# Editing an antibody Fv against MsrB

The target is the bacterial peptide methionine sulfoxide reductase MsrB: MTTPIEKTDAEWKALLAEKGAEPAAFEVTRHAATERPFTGKYEAHWDDGTYHCICCGAKLFESSTKFDAGCGWPSFSQEAVPGAIRNIVDRSHGMVRTENVCANCGAHLGHVFPDGPTETGLRYCMNSASLDFKKK

The starting Fv (heavy chain H:, light chain L:, each numbered sequentially; unprefixed residues are the target's): VH: EVQLQESGPGLVKPSETLSLTCTVSGFSFHNYIVSWVRQPPGKGLEWLGVMFHLDFTFYNSVFKSRLTISKDNSKNQVSLKLSSVTAADTAVYYCARRTVTKTAFAYWGQGTLVTVSS VL: DIVLTQSPDSLAVSLGERATINCRASESFGKSGYTRIHWFQQKPGQPPKLLIYRASKRDSGIPDRFSGSGSRTDFTLTISSLQAEDVAVYYCHQTSRPEFTFGGGTKVEIK

The two are predicted to dock like this:
Amino acid sequence: MTTPIEKTDAEWKALLAEKGAEPAAFEVTRHAATERPFTGKYEAHWDDGTYHCICCGAKLFESSTKFDAGCGWPSFSQEAVPGAIRNIVDRSHGMVRTENVCANCGAHLGHVFPDGPTETGLRYCMNSASLDFKKK
Amino acid sequence: EVQLQESGPGLVKPSETLSLTCTVSGFSFHNYIVSWVRQPPGKGLEWLGVMFHLDFTFYNSVFKSRLTISKDNSKNQVSLKLSSVTAADTAVYYCARRTVTKTAFAYWGQGTLVTVSS
Amino acid sequence: DIVLTQSPDSLAVSLGERATINCRASESFGKSGYTRIHWFQQKPGQPPKLLIYRASKRDSGIPDRFSGSGSRTDFTLTISSLQAEDVAVYYCHQTSRPEFTFGGGTKVEIK
């Protein structure tokens, strides 16, 4: 059983600033805010590579599973590493959704939906502010 | 099957507020994106604004100061309010829903004519 | 804002002949296949009907005489053999980012 990395809010802010993360990254990753749609840097990003947790660097998605959902957030059909993402029931906003958090550090990533167009049937709808892209 | 239906008064007096409602059926309200689009008589289509999840909205900058789009999850409704109307706001008003796979607004209501007249 | 400029404003084509409608965007769309520009047909008294989505994909039930092409800033809707039921106004529309703008429309008539 693995517990997430723990830091204070100040420590997370300092780490994210050091990494050059987007201004929204702290509120998104640590307080489950959702970035405004169509504003994140990865929504229309299609380079080959891998997407990692901005907070801890854990590998989360491959570019090969990214697809165009047009919803204003980057969307993926499958996680890259089994167990790297933890699912939590989210009843906020008058909805029942499946929240995705980084299993290593607890960063809020986004939500997964069962309406994906691929063989997995899944749409991982992720905040760009939670992700760090590494070109391959 | 997904259906959209516009409703509201067909006649609005100048300087008053135009208020319309789009009722969406055939899927969960929480998973759709709805735009309002209008068409003045004999003219082209004019995008007004869009409602996203979590009450995110985007508006046509020409109308932004007069336009409010809101939703009521319990009724599967997206509403449009346009304040301080003039004769130039006379148009057929449509609501339309975007789909995930097409990234396009594939489903449209029948439209409702709103006339601004004293 | 991404401005879409359609040309021509109107077009008269003989039955069975090819109609070509152009849409130019004020900004380049990204990679082909991820381009969120769409074509609609509208007949009098009806809502717009989706023909082509993401530049080149025909919607379900759309005849194969309708095709879309183009990339970056320049997009084309082609009707390879105009039929009487194709008399309508055609609009290009983008959903790349808000504002989700329409082109000015192109009226297609029988010559």
């Amino acid at each position: 059983m693995t517990t997430p990395i723990e830091k204070t809010d100040a420590e997370w802010k300092a780490l994210l600033a050091e990494k050059g993360a987007e201004p929204a990254a702290f509120e998104v990753t640590r307080h489950a805010a959702t970035e405004r749609p169509f504003t994140g840097k990865y929504e229309a990003h299609w380079d080959d590579g891998t997407y990692h947790c901005i907070c801890c660097g854990a590998k989360l998605f491959e570019s090969s599973t990214k697809f165009d959902a047009g919803c204003g957030w980057p969307s993926f059909s499958q996680e890259a590493v089994p167990g790297a993402i933890r699912n939590i029931v989210d009843r906020s906003h008058g909805m029942v959704r499946t929240e995705n958090v980084c299993a290593n550090c607890g960063a809020h990533l986004g939500h997964v939906f069962p309406d994906g167009p691929t063989e997995t049937g899944l749409r991982y709808c992720m905040n760009s502010a939670s992700l760090d892209f590494k070109k391959k | 099957e997904v259906q959209l239906q516009e409703s509201g008064p067909g006649l609005v007096k100048p300087s008053e507020t135009l208020s319309l409602t789009c009722t969406v059926s055939g899927f969960s309200f929480h998973n759709y994106i709805v735009s309002w689009v209008r068409q003045p008589p004999g003219k082209g289509l004019e995008w007004l604004g869009v409602m996203f999840h979590l009450d995110f909205t985007f508006y046509n900058s020409v109308f932004k100061s007069r336009l409010t789009i809101s939703k009521d999850n319990s009724k599967n409704q997206v509403s449009l309010k346009l304040s301080s109307v003039t004769a130039a706001d006379t148009a057929v008003y449509y609501c339309a829903r975007r789909t995930v796979t097409k990234t396009a607004f594939a489903y449209w209501g029948q439209g409702t004519l709103v006339t601004v007249s004293s | 804002d991404i401005v879409l400029t359609q040309s021509p404003d109107s077009l008269a084509v003989s039955l069975g002949e090819r109609a070509t409608i152009n849409c130019r965007a004020s900004e380049s769309f990204g990679k082909s296949g991820y381009t969120r520009i769409h074509w609609f047909q509208q007949k009098p008294g009806q809502p717009p009907k989706l023909l082509i989505y993401r530049a080149s994909k025909r919607d379900s039930g759309i005849p194969d005489r309708f095709s879309g092409s183009g990339s970056r800033t320049d997009f084309t809707l082609t009707i390879s053999s105009l039929q009487a039921e194709d008399v309508a106004v055609y609009y290009c529309h983008q959903t790349s980012r808000p504002e989700f703008t329409f082109g000015g429309g192109t009226k297609v008539e029988i010559k």

All structures here are predicted, and every outcome is computed from their interfaces rather than measured.

## The target loops around Pro37 and Gly70

Design 1 puts leucine in place of H:Phe56, lysine in place of H:Arg98 and histidine in place of L:Arg36, and it ranks about level with the starting Fv. In CDR-H2, leucine keeps the ring's packing on Pro37 and Trp73 but lets go of Arg36. In CDR-H3, lysine hydrogen-bonds to the backbone of Gly70, where arginine also reached Ala69. In CDR-L1, histidine trades salt bridges with Glu43 and Asp68 for a hydrogen bond and packing with Asp68. New contacts, including H:Val100 with Asp115 and Arg123, may offset the losses. The starting Fv remains the baseline.

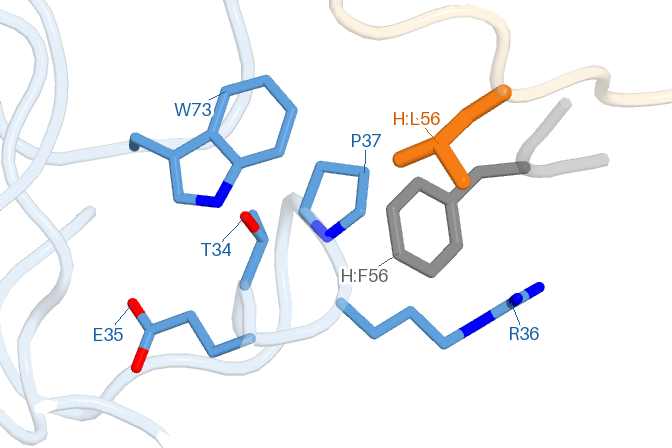
Leucine in place of H:Phe56 near Arg36, Pro37 and Trp73, with the old side chain gray, the new one orange and target residues blue. Dashes in these pictures mark polar contacts in a single prediction; the discussion ignores those that don't recur across predictions.

Design 2 has arginine in place of L:Phe100, in CDR-L3, and its predicted affinity is far lower. The original ring packs against Phe38, whereas the arginine variant cannot be placed on the target with confidence. A charged group probably suits this aromatic contact poorly, though there is no reliable pose to confirm it. The edit is dropped.

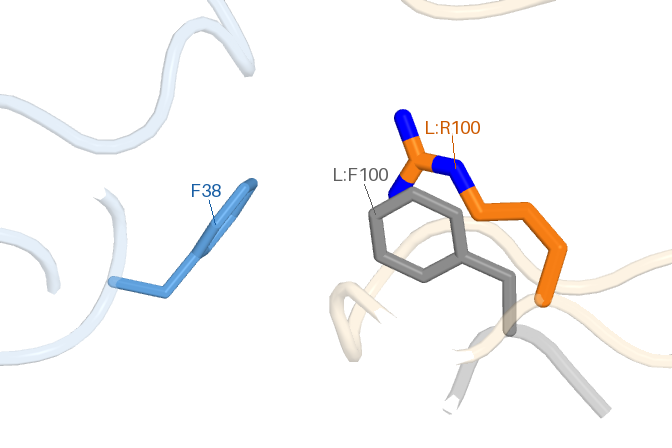
Arginine in place of L:Phe100, shown with Phe38.

## CDR-H1 and the neighbouring loops

Design 3 combines tryptophan in place of H:His30, glutamine in place of H:Arg98 and histidine in place of L:Tyr34. It ranks higher. In CDR-H1, histidine lay against Met95, while the broader tryptophan ring meets Phe113 and Pro114, both plausible nonpolar partners. Glutamine preserves the hydrogen bond to the Gly70 backbone without a charge, but gives up the one to Ala69. L:His34 stays on Trp46 and leaves Asp68. No edit can be credited separately, and all three enter the baseline.

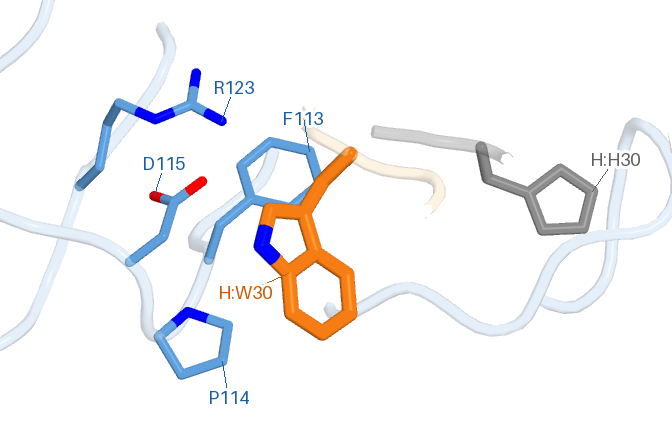
Tryptophan in place of H:His30 near Phe113 and Pro114, with the old binder overlaid on the new pose.

With asparagine in place of H:Phe29, design 4 leaves predicted affinity essentially unchanged. Phenylalanine rests against Met95, which the smaller amide only grazes, so this contact seems to contribute little. The baseline keeps phenylalanine.

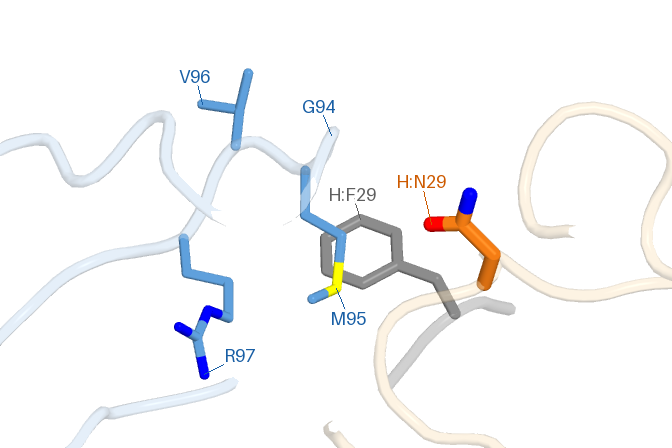
Asparagine in place of H:Phe29 beside Gly94, Met95 and Val96.

Design 5 introduces lysine in place of H:Trp30, methionine in place of H:Phe56 and glutamate in place of H:Val100, and the modelled interaction gets weaker. Lysine finds no lasting partner where tryptophan covered Phe113 and Pro114. Methionine, like leucine earlier, holds Pro37 and Trp73 but not Arg36. Glutamate replaces valine's packing on Ala69 with a negative charge close to Asp115. Repulsion and lost packing could both contribute, and none of the edits is kept.

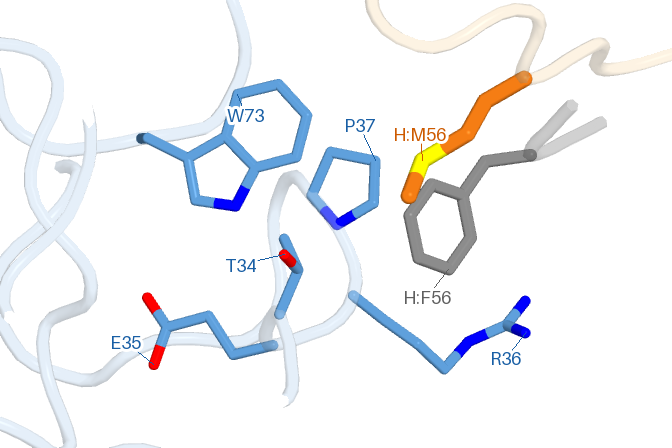
Methionine in place of H:Phe56 near Arg36, Pro37 and Trp73.

## CDR-H2 and CDR-L3 around Phe38 and Trp73

Design 6 places histidine in place of H:Phe52, and predicted affinity is higher. Histidine retains the packing on Pro37, Phe38 and Cys71, extends it to Trp73, and hydrogen-bonds to the Cys71 backbone. The likely advantage is a flat ring that also carries polar nitrogens, which phenylalanine lacks. This becomes the baseline.

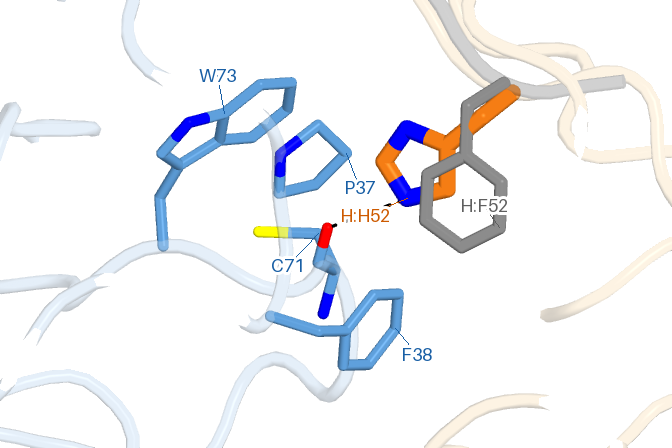
Histidine in place of H:Phe52 among Pro37, Phe38, Cys71 and Trp73.

Tyrosine in place of L:Ser96 gives design 7, which ranks about the same. Both side chains merely brush Phe38, so the added ring appears to find little to cover. The baseline stands.

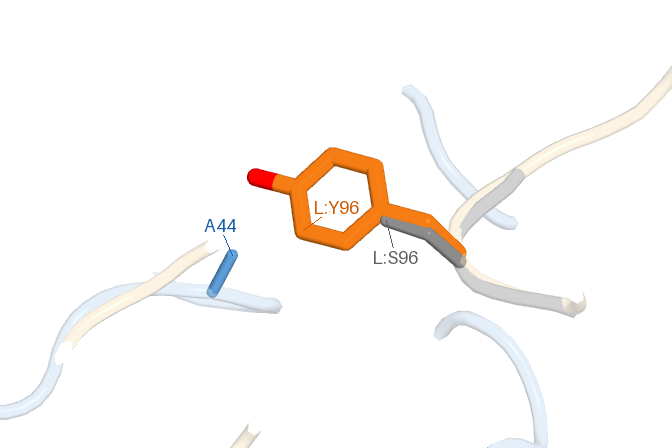
Tyrosine in place of L:Ser96, shown with Ala44.

Design 8 carries phenylalanine in place of H:Leu54, arginine in place of L:Ser96 and asparagine in place of L:Phe100. The modelled interaction holds roughly steady. Leucine touched Thr34 and His93; the larger ring keeps Thr34, leaves His93 and reaches Trp73, Arg97 and His111. L:Arg96 is as marginal to Phe38 as serine was, and L:Asn100 loses the packing there. A heavy-chain gain may be cancelling a light-chain loss. These edits are not carried forward.

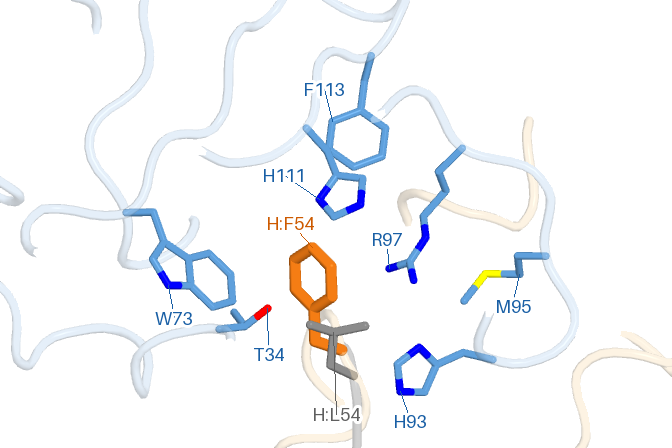
Phenylalanine in place of H:Leu54 near Thr34, Trp73, Arg97 and His111.

Design 9 uses valine in place of H:Leu54, isoleucine in place of H:Val100 and tyrosine in place of L:Ser96, and it ranks better. The shorter H:Val54 keeps His93 and releases Thr34. Isoleucine, one carbon larger than valine, holds Ala69 and also packs against Arg123. Elsewhere, H:Asn31 gains a hydrogen bond to Arg123 and H:Trp30 meets Arg97. Tyrosine again only skims Phe38 and made no difference alone, which points toward the heavy-chain edits without separating them. All three join the baseline.

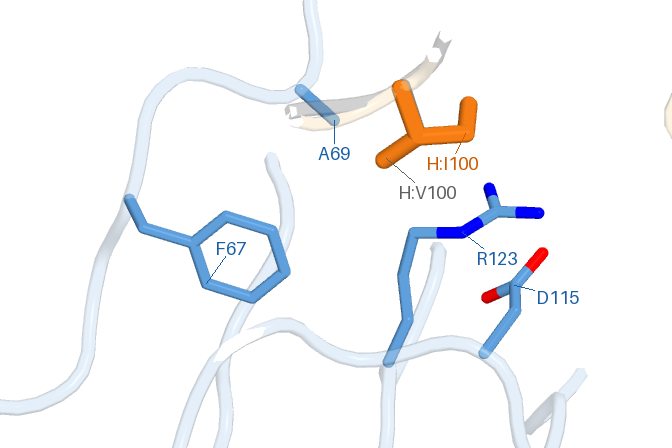
Isoleucine in place of H:Val100 near Ala69, Asp115 and Arg123.

## The heavy chain at Gly70 and Arg36

In design 10, serine in place of H:Thr103 produces no clear change in rank. Threonine packs on Asp68 and Gly70 from CDR-H3, while serine, lacking the methyl group, hardly reaches Gly70. A new hydrogen bond from L:Arg54 to the Asp68 backbone may compensate. Threonine stays.

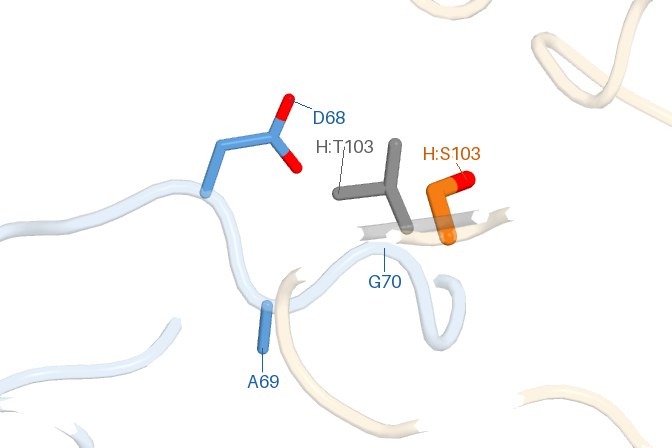
Serine in place of H:Thr103 beside Asp68, Ala69 and Gly70.

Design 11 has aspartate in place of H:Phe58, and the modelled interaction gets stronger. The CDR-H2 ring lay across Arg36, Pro37 and Phe38; aspartate exchanges that packing for a salt bridge with Arg36. Charge pairing seems to be worth more here, since the gain comes despite losing the H:Trp30 contact with Arg97 and the hydrogen bonds from H:Asn31 to Arg123 and from H:His52 to Cys71. The baseline takes the aspartate.

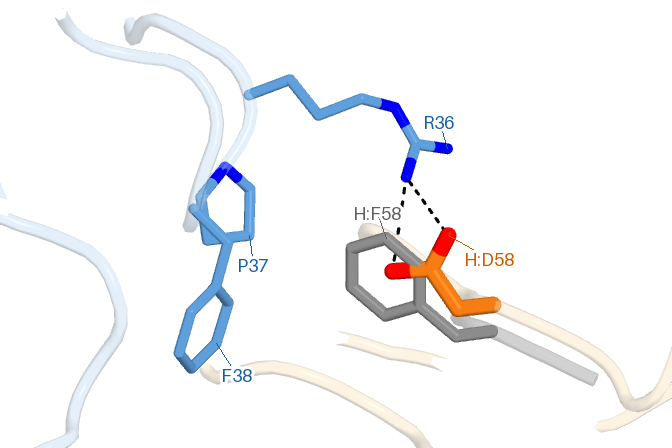
Aspartate in place of H:Phe58 near Arg36, Pro37 and Phe38.

Design 12, with tyrosine in place of H:Thr103, ranks far lower. In this baseline threonine touches only Gly70, whereas tyrosine packs along Asp68, Ala69 and Gly70 and hydrogen-bonds to the Asp68 backbone. However, H:Thr101 loses its backbone-to-backbone hydrogen bond with Ala69. Given that serine is tolerated, the bulky ring may be pushing the two loops out of alignment despite its extra contacts. The edit is discarded.

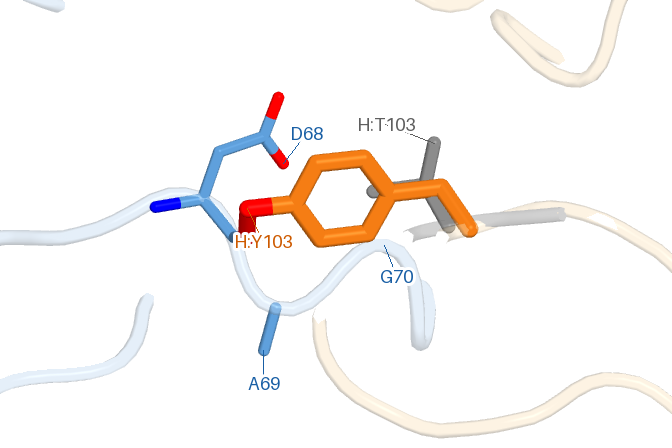
Tyrosine in place of H:Thr103 against Asp68, Ala69 and Gly70.

## The CDR3 loops at Phe38 and Ala69

Design 13 makes a single edit, asparagine in place of L:Phe100, and predicted affinity is lower. Asparagine has no stable contact with the target, and L:Arg97 also comes away from Phe38. A new salt bridge from L:Arg54 to Asp68 does not make up the difference. This supports the idea that the other edits in design 8 masked a cost, although the baselines differ. Phenylalanine is retained.

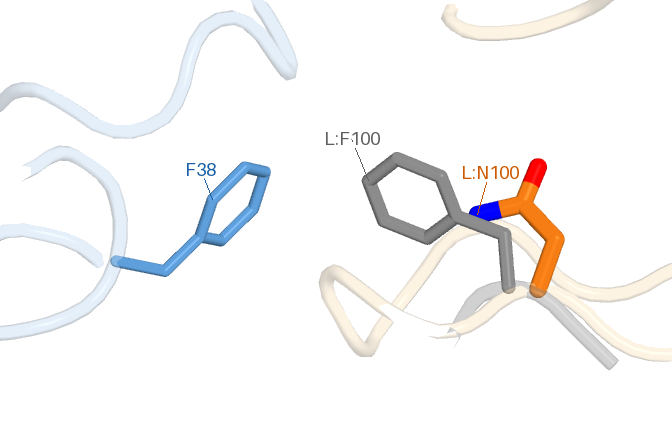
Asparagine in place of L:Phe100, shown with Phe38.

Design 14 puts glutamate in place of L:Arg97 and ranks much as the baseline does. Arginine packs on Phe38 and glutamate scarcely meets it, so neither that contact nor the positive charge looks essential. The edit is not adopted.

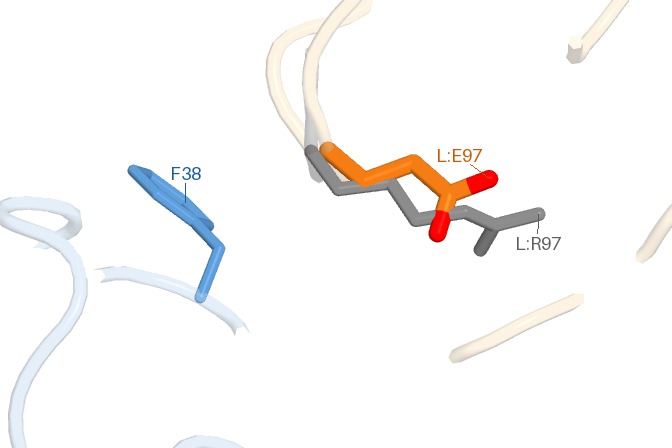
Glutamate in place of L:Arg97, shown with Phe38.

With histidine in place of H:Thr101, design 15 shows about the same predicted affinity. Histidine keeps the contact with Pro117 but loses Phe67 and the backbone hydrogen bond to Ala69. The contacts do not explain this tolerance, and it suggests that losing that bond is not the whole reason for the drop in design 12. The baseline is unchanged.

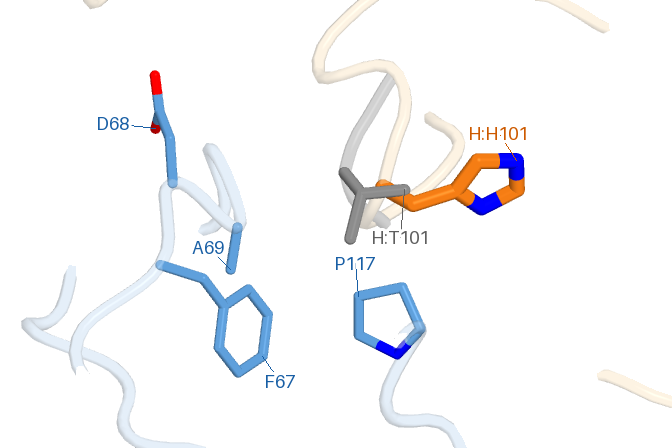
Histidine in place of H:Thr101 near Phe67, Ala69 and Pro117.

## The interface as a whole

The best overall is design 11, which ranks far better than the starting Fv and has a confidently predicted interface. It carries H:Trp30, H:His52, H:Val54, H:Asp58, H:Gln98, H:Ile100, L:His34 and L:Tyr96.

Its sequence is: VH: EVQLQESGPGLVKPSETLSLTCTVSGFSFWNYIVSWVRQPPGKGLEWLGVMHHVDFTDYNSVFKSRLTISKDNSKNQVSLKLSSVTAADTAVYYCARQTITKTAFAYWGQGTLVTVSS VL: DIVLTQSPDSLAVSLGERATINCRASESFGKSGHTRIHWFQQKPGQPPKLLIYRASKRDSGIPDRFSGSGSRTDFTLTISSLQAEDVAVYYCHQTYRPEFTFGGGTKVEIK

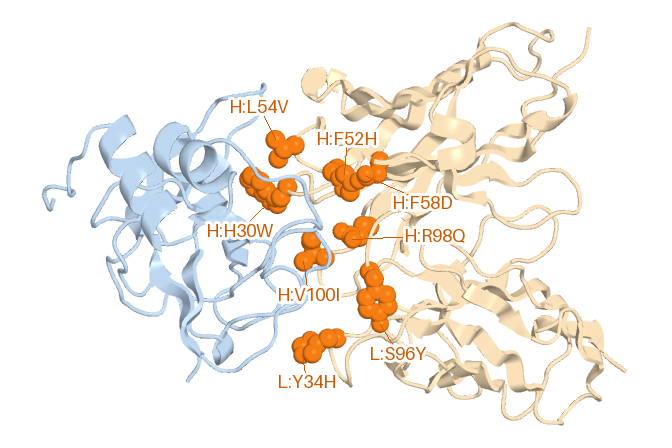
The whole final complex, with the target pale blue, the binder pale orange and side chains that differ from the start as orange spheres.

The predictions favor a binder that grips two target loops. Along Arg36, Pro37 and Phe38, single edits support histidine at H:52, an acid at H:58 to pair with Arg36, and an aromatic ring at L:100 against Phe38. H:Phe56 and L:Pro98 add packing, and H:Thr57 adds a backbone hydrogen bond to Arg36.

Along Asp68, Ala69 and Gly70, the predictions favor a small side chain at H:103. With less direct evidence, they also favor a hydrogen-bond donor such as glutamine at H:98 and a branched nonpolar residue at H:100, between Ala69 and Arg123. L:Arg36 pairs with Glu43 and Asp68, while L:His34 covers Trp46. H:Trp30 and H:Val54 arrive only alongside other edits and are not among the final model's main contacts, so their value is uncertain. H:29, H:101, L:96 and L:97 tolerate the substitutions tried.

The predictions argue against arginine or asparagine at L:100, a bulky ring at H:103 and, more tentatively, an acid at H:100 close to Asp115.